Designing a minibinder for TsaE

How can a small protein hold a surface that combines an exposed strand, oily side chains and acidic groups? Polar atoms that give up water need new partners, while nonpolar ones need a close fit. This is the problem posed by a site on the bacterial tRNA threonylcarbamoyladenosine biosynthesis protein TsaE.

Target sequence: MHLQLHTTSPEETEAYGARLARVLQPRTIVGLVGDLGAGKTCFVRGLATGLGIAPDEVHSPTFTLIAEYPGGRLPLYHIDLYRLEGAAIEELGLEEYLFGAGVSAIEWFRFLPSELMPEYMLVTIAFGAGDDERVLTFSARGERYEHILRALMSSRSSEET

Starting binder, 87 residues: MTRERNERRFEAALRLLRRLADEEDPDAEWLVTVTRTPVPSIPPVRLELGERSPDRVELRLYVEDRDADGRPVYYLYTFIARPIRRR

In silico complex, binder last:
């Protein structure tokens, strides 16, 4: 199941992150895919906002491999695999986060071994036609994530009215 | 429970440091040093990868621990790998 959305600003990209976060459940995996500068961290700030975590606490992940934000409706685990491409990802101890009670937001998600995660929400962020335009594609894998994606669609309509 | 988690995270960081150092230069022998520094609080960031080059690999791990009275104390572990030019 897929949902494609267009955004015209970083604020709008953050807003979709926040809307998703309001319908997330414990033990959720949100994989983020997109080129450098596409807006993955911007989307994670949105997730933090929707969980009730101050978004200014969420920083660019240049040095960050793993950050924990426990103060919201669910704990947020922000993981960035960019600097570990082809590296010892198995040494991160990711099981603690993936099977923990919170939301794992994983930038550069494609670097993870696929056998570890049968079910997840994938968010692909691509550049659009304009400088600030993005195309967000939400892909649900597994029945649990399909329910989450349907809730996102209903929540978006409700808030617009 | 906290002590066991902190031990696992420390050992994971050490293994990660060694793996990254070997990837930067598999022919080098690497000297590893670990420094523990008290900090007033734990930031959201738990694990950082600093420099990653053939000359230096750095990881930073923040942990919460307990003192003798059971009060929270906070530490930064700085893991540094540097190549040894001789074998």
């Amino acid at each position: 199941m897929h949902l494609q959305l267009h955004t015209t600003s970083p604020e709008e990209t953050e807003a979709y992150g926040a809307r998703l976060a309001r319908v997330l459940q414990p033990r959720t995996i949100v994989g983020l895919v997109g080129d450098l500068g596409a807006g993955k961290t911007c989307f994670v700030r949105g997730l933090a906002t929707g969980l009730g975590i101050a978004p200014d606490e969420v920083h660019s992940p240049t040095f960050t491999l793993i950050a924990e934000y426990p103060g919201g409706r669910l704990p947020l685990y922000h993981i960035d695999l960019y600097r570990l491409e082809g590296a010892a990802i198995e040494e991160l101890g990711l099981e603690e986060y993936l099977f923990g009670a919170g939301v794992s937001a994983i930038e550069w998600f494609r670097f993870l071994p696929s056998e570890l995660m049968p079910e997840y929400m994938l968010v692909t962020i691509a550049f659009g036609a304009g400088d600030d335009e993005r195309v967000l594609t939400f892909s649900a894998r597994g029945e649990r994530y399909e329910h989450i994606l349907r809730a996102l669609m209903s929540s978006r309509s409700s808030e617009e009215t | 429970m906290t002590r066991e988690r902190n031990e696992r995270r420390f050992e994971a960081a050490l293994r990660l440091l060694r793996r990254l150092a070997d990837e930067e230069d598999p022919d080098a022998e690497w000297l590893v040093t670990v420094t523990r520094t008290p900090v007033p609080s734990i930031p959201p960031v738990r694990l950082e990868l600093g420099e990653r080059s053939p000359d230096r690999v750095e990881l930073r791990l923040y942990v919460e621990d307990r003192d003798a009275d059971g009060r929270p104390v906070y530490y930064l572990y700085t893991f540094i790998a540097r190549p040894i030019r001789r074998r």

All structures and binding outcomes here come from computation, and none is measured. Each round is compared with the current lead, the best design so far. Residues belong to the binder unless assigned to the target.

1. Which way does affinity move with aspartate in place of Leu49 and lysine in place of Glu51? Result: Sharply downward, by prediction. Leu49, in strand 2, pairs its backbone with target Phe63 and rests against target Leu65 and Arg83, while Glu51 has no lasting contact. The variant cannot be placed reliably. Burying a charge at position 49 may be costly, but the replacements are not separated.

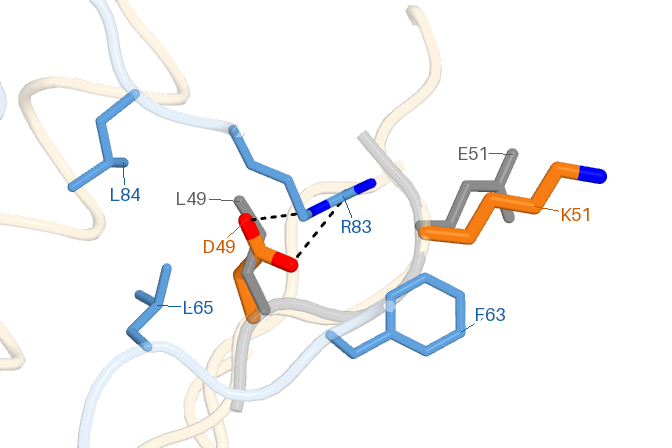
Aspartate in place of Leu49 and lysine in place of Glu51, old side chains gray and new orange, with target Phe63, Leu65 and Arg83 in blue. Here and below, any dashes link polar atoms that lie close in one sampled model; only those that persist from model to model count as bonds in the text.

2. Is valine in place of Leu17 worth pursuing for binding? Result: Yes, it is predicted to bind better, and it becomes the current lead. Neither side chain at this helix 1 position steadily touches the target, so the contacts do not explain the gain.

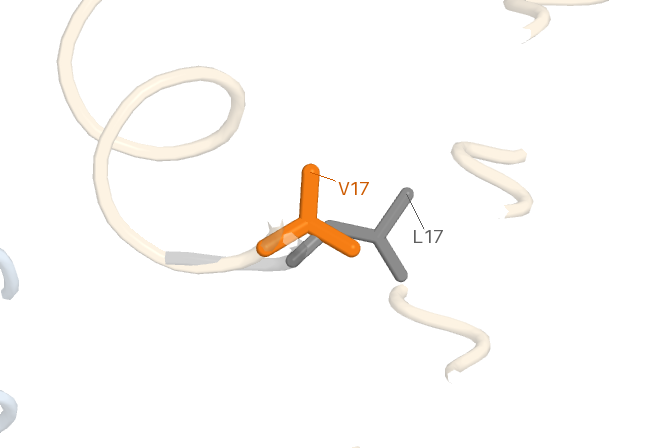
Valine in place of Leu17, with no target residue near enough to show.

3. Would the binder lose grip with lysine in place of Arg9? Result: Yes, its modelled grip loosens. From helix 1, Arg9 forms salt bridges with target Glu68 and Glu96 and a hydrogen bond to target Tyr97. Lysine keeps only the bridge to target Glu68, suggesting that arginine's broad guanidinium group links partners that charge alone cannot.

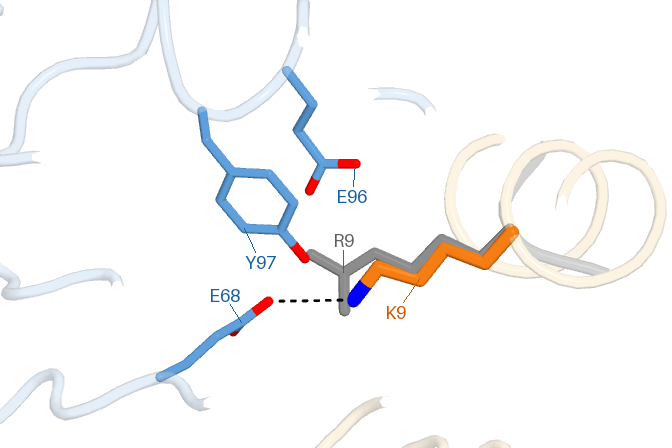
Lysine in place of Arg9, beside target Glu68, Glu96 and Tyr97.

4. Where does affinity go with aspartate in place of Glu48 and tyrosine in place of Leu49? Result: Predicted affinity falls steeply. Glu48 in strand 2 lies against target Phe63, which the shorter aspartate only grazes. Tyrosine preserves the backbone pairing and touches target Phe63, Leu65 and Arg83. Lost packing at 48, extra bulk at 49 or both could be responsible.

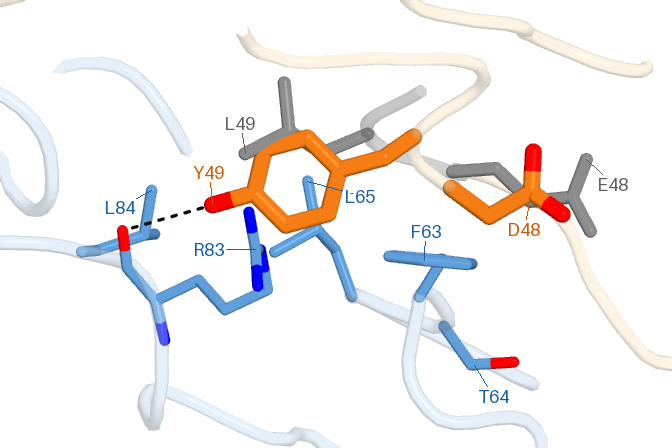
Tyrosine in place of Leu49 and aspartate in place of Glu48, near target Phe63, Leu65 and Arg83.

5. Are methionine in place of Val45 and tryptophan in place of Leu47 worth pursuing? Result: Not for binding, which is computed to be about the same, so neither is kept. Loop position 45 still meets target Thr64. Tryptophan retains the strand's backbone bonds to target Leu65 and Ile66, trades packing against target Leu65 for Leu92, and hydrogen-bonds to target Tyr97. Gains and losses may cancel.

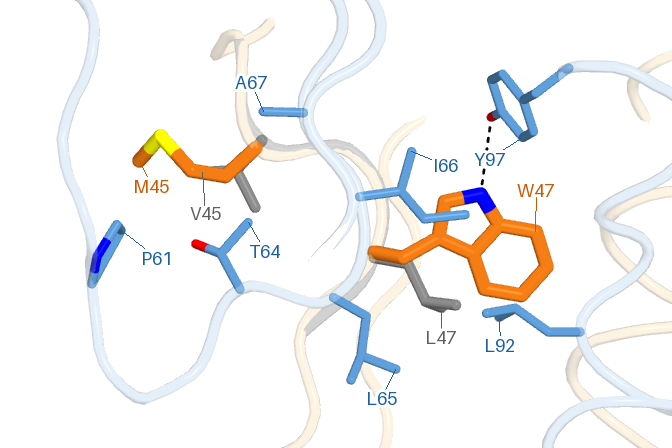
Tryptophan in place of Leu47 and methionine in place of Val45, with target Thr64, Ile66, Leu92 and Tyr97.

6. Would grip suffer with histidine in place of Arg46 and phenylalanine in place of Leu59? Result: Yes, it is expected to loosen greatly. Arg46 in strand 2 pairs its backbone with target Ile66 and forms a salt bridge with target Glu68. Leu59 in strand 3 only brushes target Leu65. No dependable binding arrangement emerges. Shorter, mostly neutral histidine probably cannot sustain the bridge, though phenylalanine could also disturb the fold.

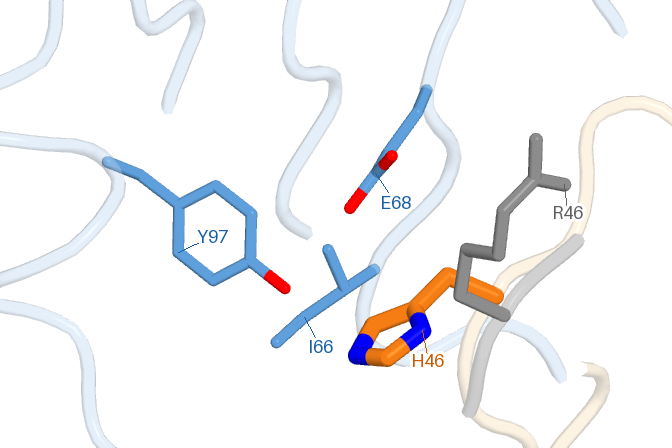
Histidine in place of Arg46, near target Ile66, Glu68 and Tyr97.

7. How does affinity respond to tyrosine in place of Arg15 and aspartate in place of Glu48? Result: It drops a long way in the prediction. Tyrosine in helix 1 touches target Ala88 and Glu91 but forfeits arginine's salt bridge to the latter, and Leu16 shifts from those residues to target Leu92. Aspartate still meets target Phe63 and bonds to the backbone of target Thr64. The missing bridge is a plausible cause, but aspartate also appears in round 4's loss.

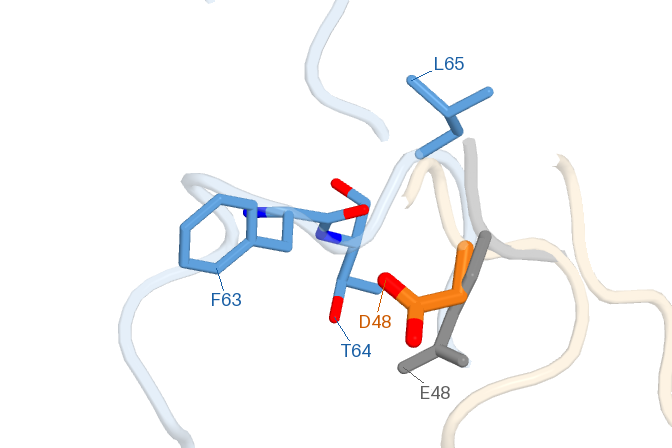
Aspartate in place of Glu48, beside target Phe63, Thr64 and Leu65.

8. Does threonine in place of Ile80 merit keeping? Result: Not for binding, which is essentially unchanged in the model. This strand 4 position has no stable target contact with either side chain, which may explain the indifference to added polarity.

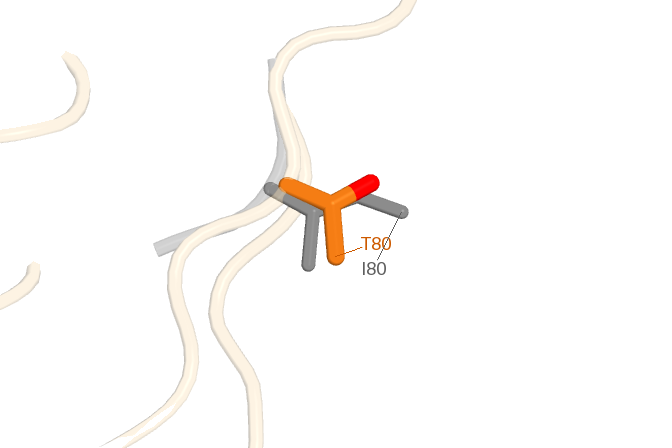
Threonine in place of Ile80, with no target residue within drawing distance.

9. Would the hold weaken with leucine in place of Ala12 and isoleucine in place of Glu48? Result: Yes, the predicted hold is far weaker. Ala12 in helix 1 scarcely reaches target Glu91, whereas leucine nestles against target Leu92, Leu94 and Tyr97. Isoleucine stays against target Phe63. Arg8 gains a salt bridge to target Glu96, but Arg15 loses its bridge to target Glu91 and Leu16 leaves target Ala88. Added bulk may displace the helix, although removing Glu48 could matter too.

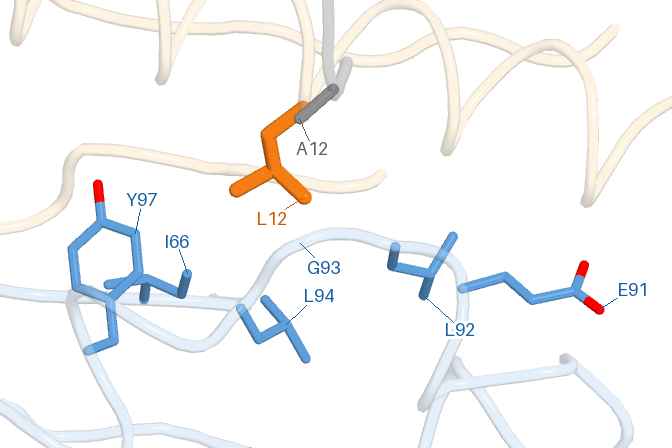
Leucine in place of Ala12, among target Glu91, Leu92, Leu94 and Tyr97.

10. Which direction does affinity take with glutamate in place of Arg15? Result: Downward, as computed. The salt bridge to target Glu91 gives way to neighbouring negative charges. Their repulsion probably outweighs a new bridge from Arg19 to target Glu90.

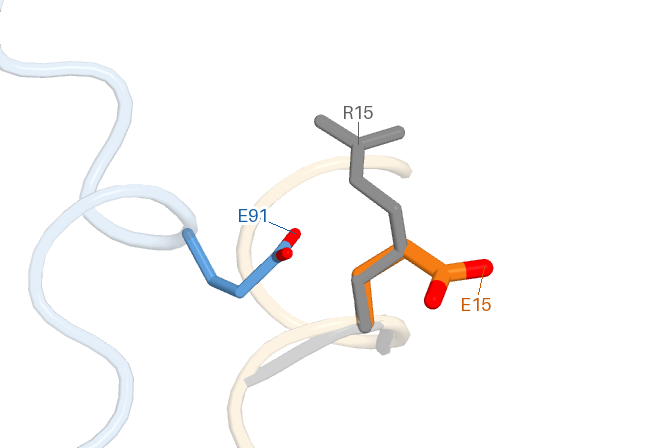
Glutamate in place of Arg15, next to target Glu91.

11. Is leucine in place of Glu23 worth pursuing? Result: Not on this showing, since predicted binding stays about level, and the current lead stands. Both side chains in helix 1 merely skim the target loop around Ala87. Arg19 exchanges contacts with target Ala87 and Ala88 for a salt bridge to target Glu90, apparently an even trade.

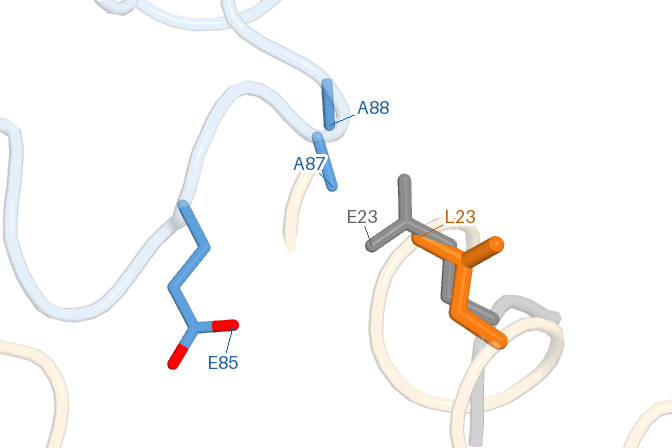
Leucine in place of Glu23, near target Glu85, Ala87 and Ala88.

12. Would the binder lose grip with tyrosine in place of Arg46 and glutamine in place of Leu49? Result: Yes, a large loss is predicted. The variant's position on the target is uncertain, so its contacts cannot be read. Tyrosine lacks the charge that pairs with target Glu68, and glutamine puts a polar amide where leucine meets target Leu65. Either could undermine strand 2.

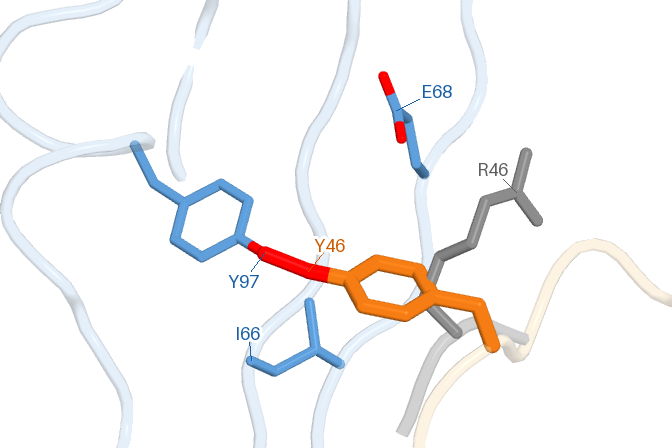
Tyrosine in place of Arg46, with target Ile66, Glu68 and Tyr97.

13. Which way does affinity move with glutamate in place of Arg8 and tyrosine in place of Leu16? Result: Far downward, in the model. In helix 1, Arg8 has no persistent contact, while Leu16 fits against target Ala88 and Glu91. No trustworthy complex is obtained. Tyrosine may crowd that fit, or glutamate may be repelled by the acidic surface.

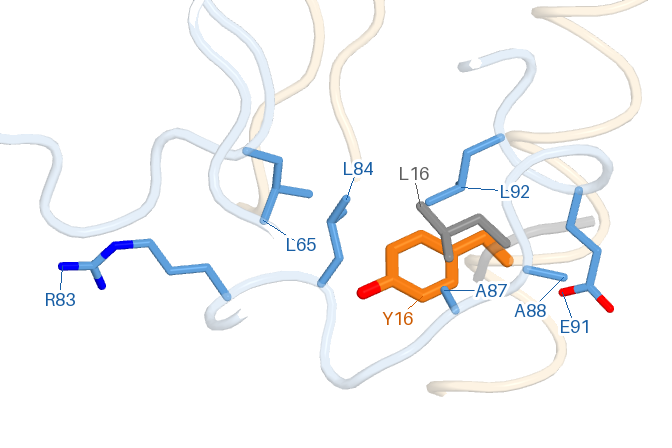
Tyrosine in place of Leu16, near target Leu84, Ala88, Glu91 and Leu92.

14. Are alanine in place of Arg9 and valine in place of Glu23 worth keeping? Result: No, the variant is expected to bind worse. Alanine gives up the bridges to target Glu68 and Glu96 and hardly reaches target Tyr97. Valine meets target Gly86 and Arg19 finds new contacts, but Arg15 parts from target Glu91. The lost charge pairs probably dominate.

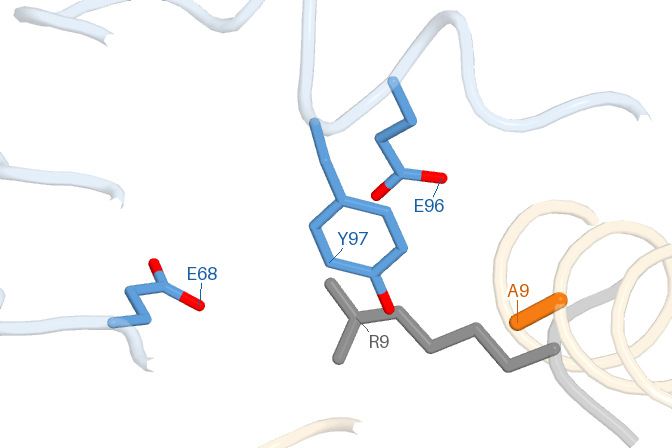
Alanine in place of Arg9, with target Glu68, Glu96 and Tyr97.

15. Would grip slacken with asparagine in place of Arg9 and alanine in place of Glu23? Result: Yes, the computed grip is much looser. The variant has no convincing placement. Since Glu23 is peripheral, the likelier cause is asparagine, too short and uncharged to reproduce the bridges to target Glu68 and Glu96, though neither replacement is tested alone.

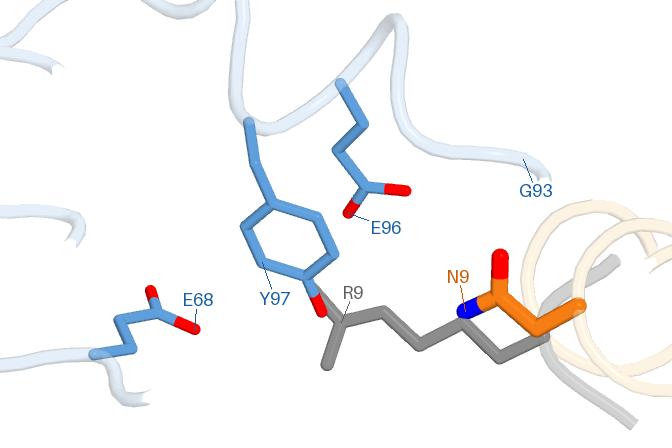
Asparagine in place of Arg9, near target Glu68, Glu96 and Tyr97.

16. Where does affinity go with leucine in place of Glu23 and alanine in place of Pro44? Result: Upward, by prediction, and both enter the current lead. Leu23 remains peripheral. In the loop, alanine keeps proline's contact with target Tyr69, while the backbone bond to target Glu68 passes to Val45. Arg8 takes over the bridge to target Glu96 from Arg9, which also loses its bond to target Tyr97. Leucine alone changes little in round 11, so alanine probably helps, alone or with it, perhaps by freeing the backbone from proline's ring.

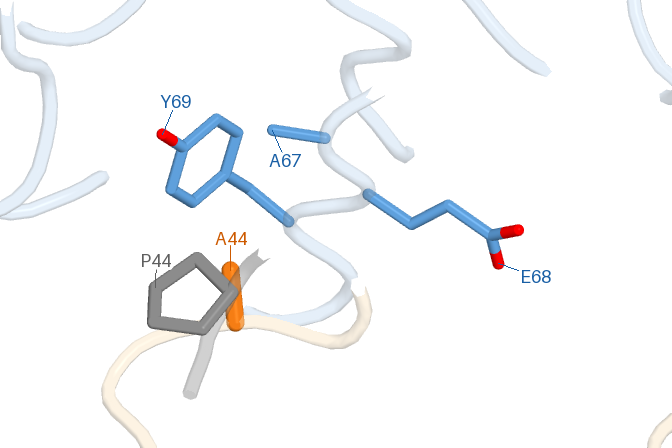
Alanine in place of Pro44, beside target Ala67, Glu68 and Tyr69.

17. Are glycine in place of Pro43 and isoleucine in place of Gly50 worth pursuing? Result: Yes, modelled binding improves, and both join the current lead. Glycine drops proline's faint loop contacts with target Glu57 and Tyr69. Isoleucine in strand 2 keeps the backbone bond to target Arg83 and adds packing against target Phe63. Arg9 regains target Glu96 and Tyr97, and the backbone bond to target Glu68 returns to Ala44, while Arg5 and Arg8 lose salt bridges. Nonpolar burial, a more flexible loop or both may help.

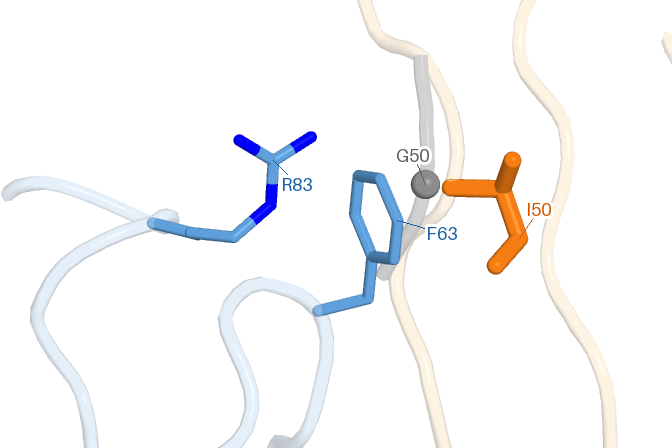
Isoleucine in place of Gly50, beside target Phe63 and Arg83.

The best design overall comes from round 17 and is predicted to bind far better than the start. It carries the new residues Val17, Leu23, Gly43, Ala44 and Ile50.

Final sequence: MTRERNERRFEAALRLVRRLADLEDPDAEWLVTVTRTPVPSIGAVRLELIERSPDRVELRLYVEDRDADGRPVYYLYTFIARPIRRR

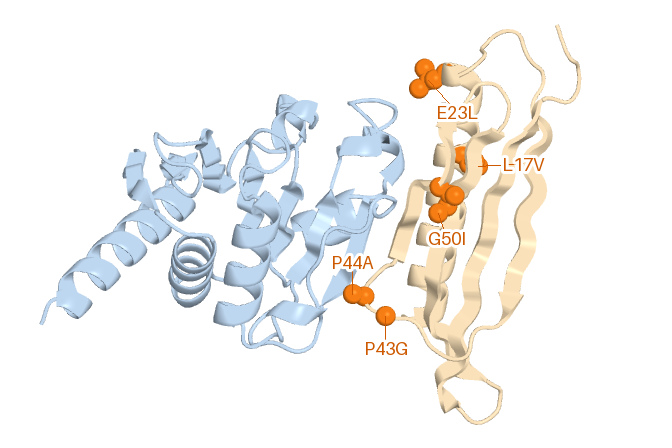
The whole final complex, with the target pale blue, the binder pale orange and side chains that differ from the start as orange spheres.

The predictions favor a binder whose strand 2 and preceding loop pair backbones with the target from Phe63 to Glu68. Along this stretch they favor arginine at 46 for target Glu68, leucine at 49 for target Leu65 and Arg83, and a large nonpolar residue at 47. Glutamate at 48 and isoleucine at 50 cover target Phe63, and the preferred loop has glycine and alanine at 43 and 44. Most of this rests on paired replacements, so individual preferences are tentative.

On helix 1, they favor arginine at 9 for target Glu68, Glu96 and Tyr97, arginine at 15 for target Glu91, and valine at the noncontacting position 17. They argue against even lysine at 9 and against negative charge at 15. Less certainly, they also argue against added bulk at 12 or 16 and against polar or aromatic side chains at 49.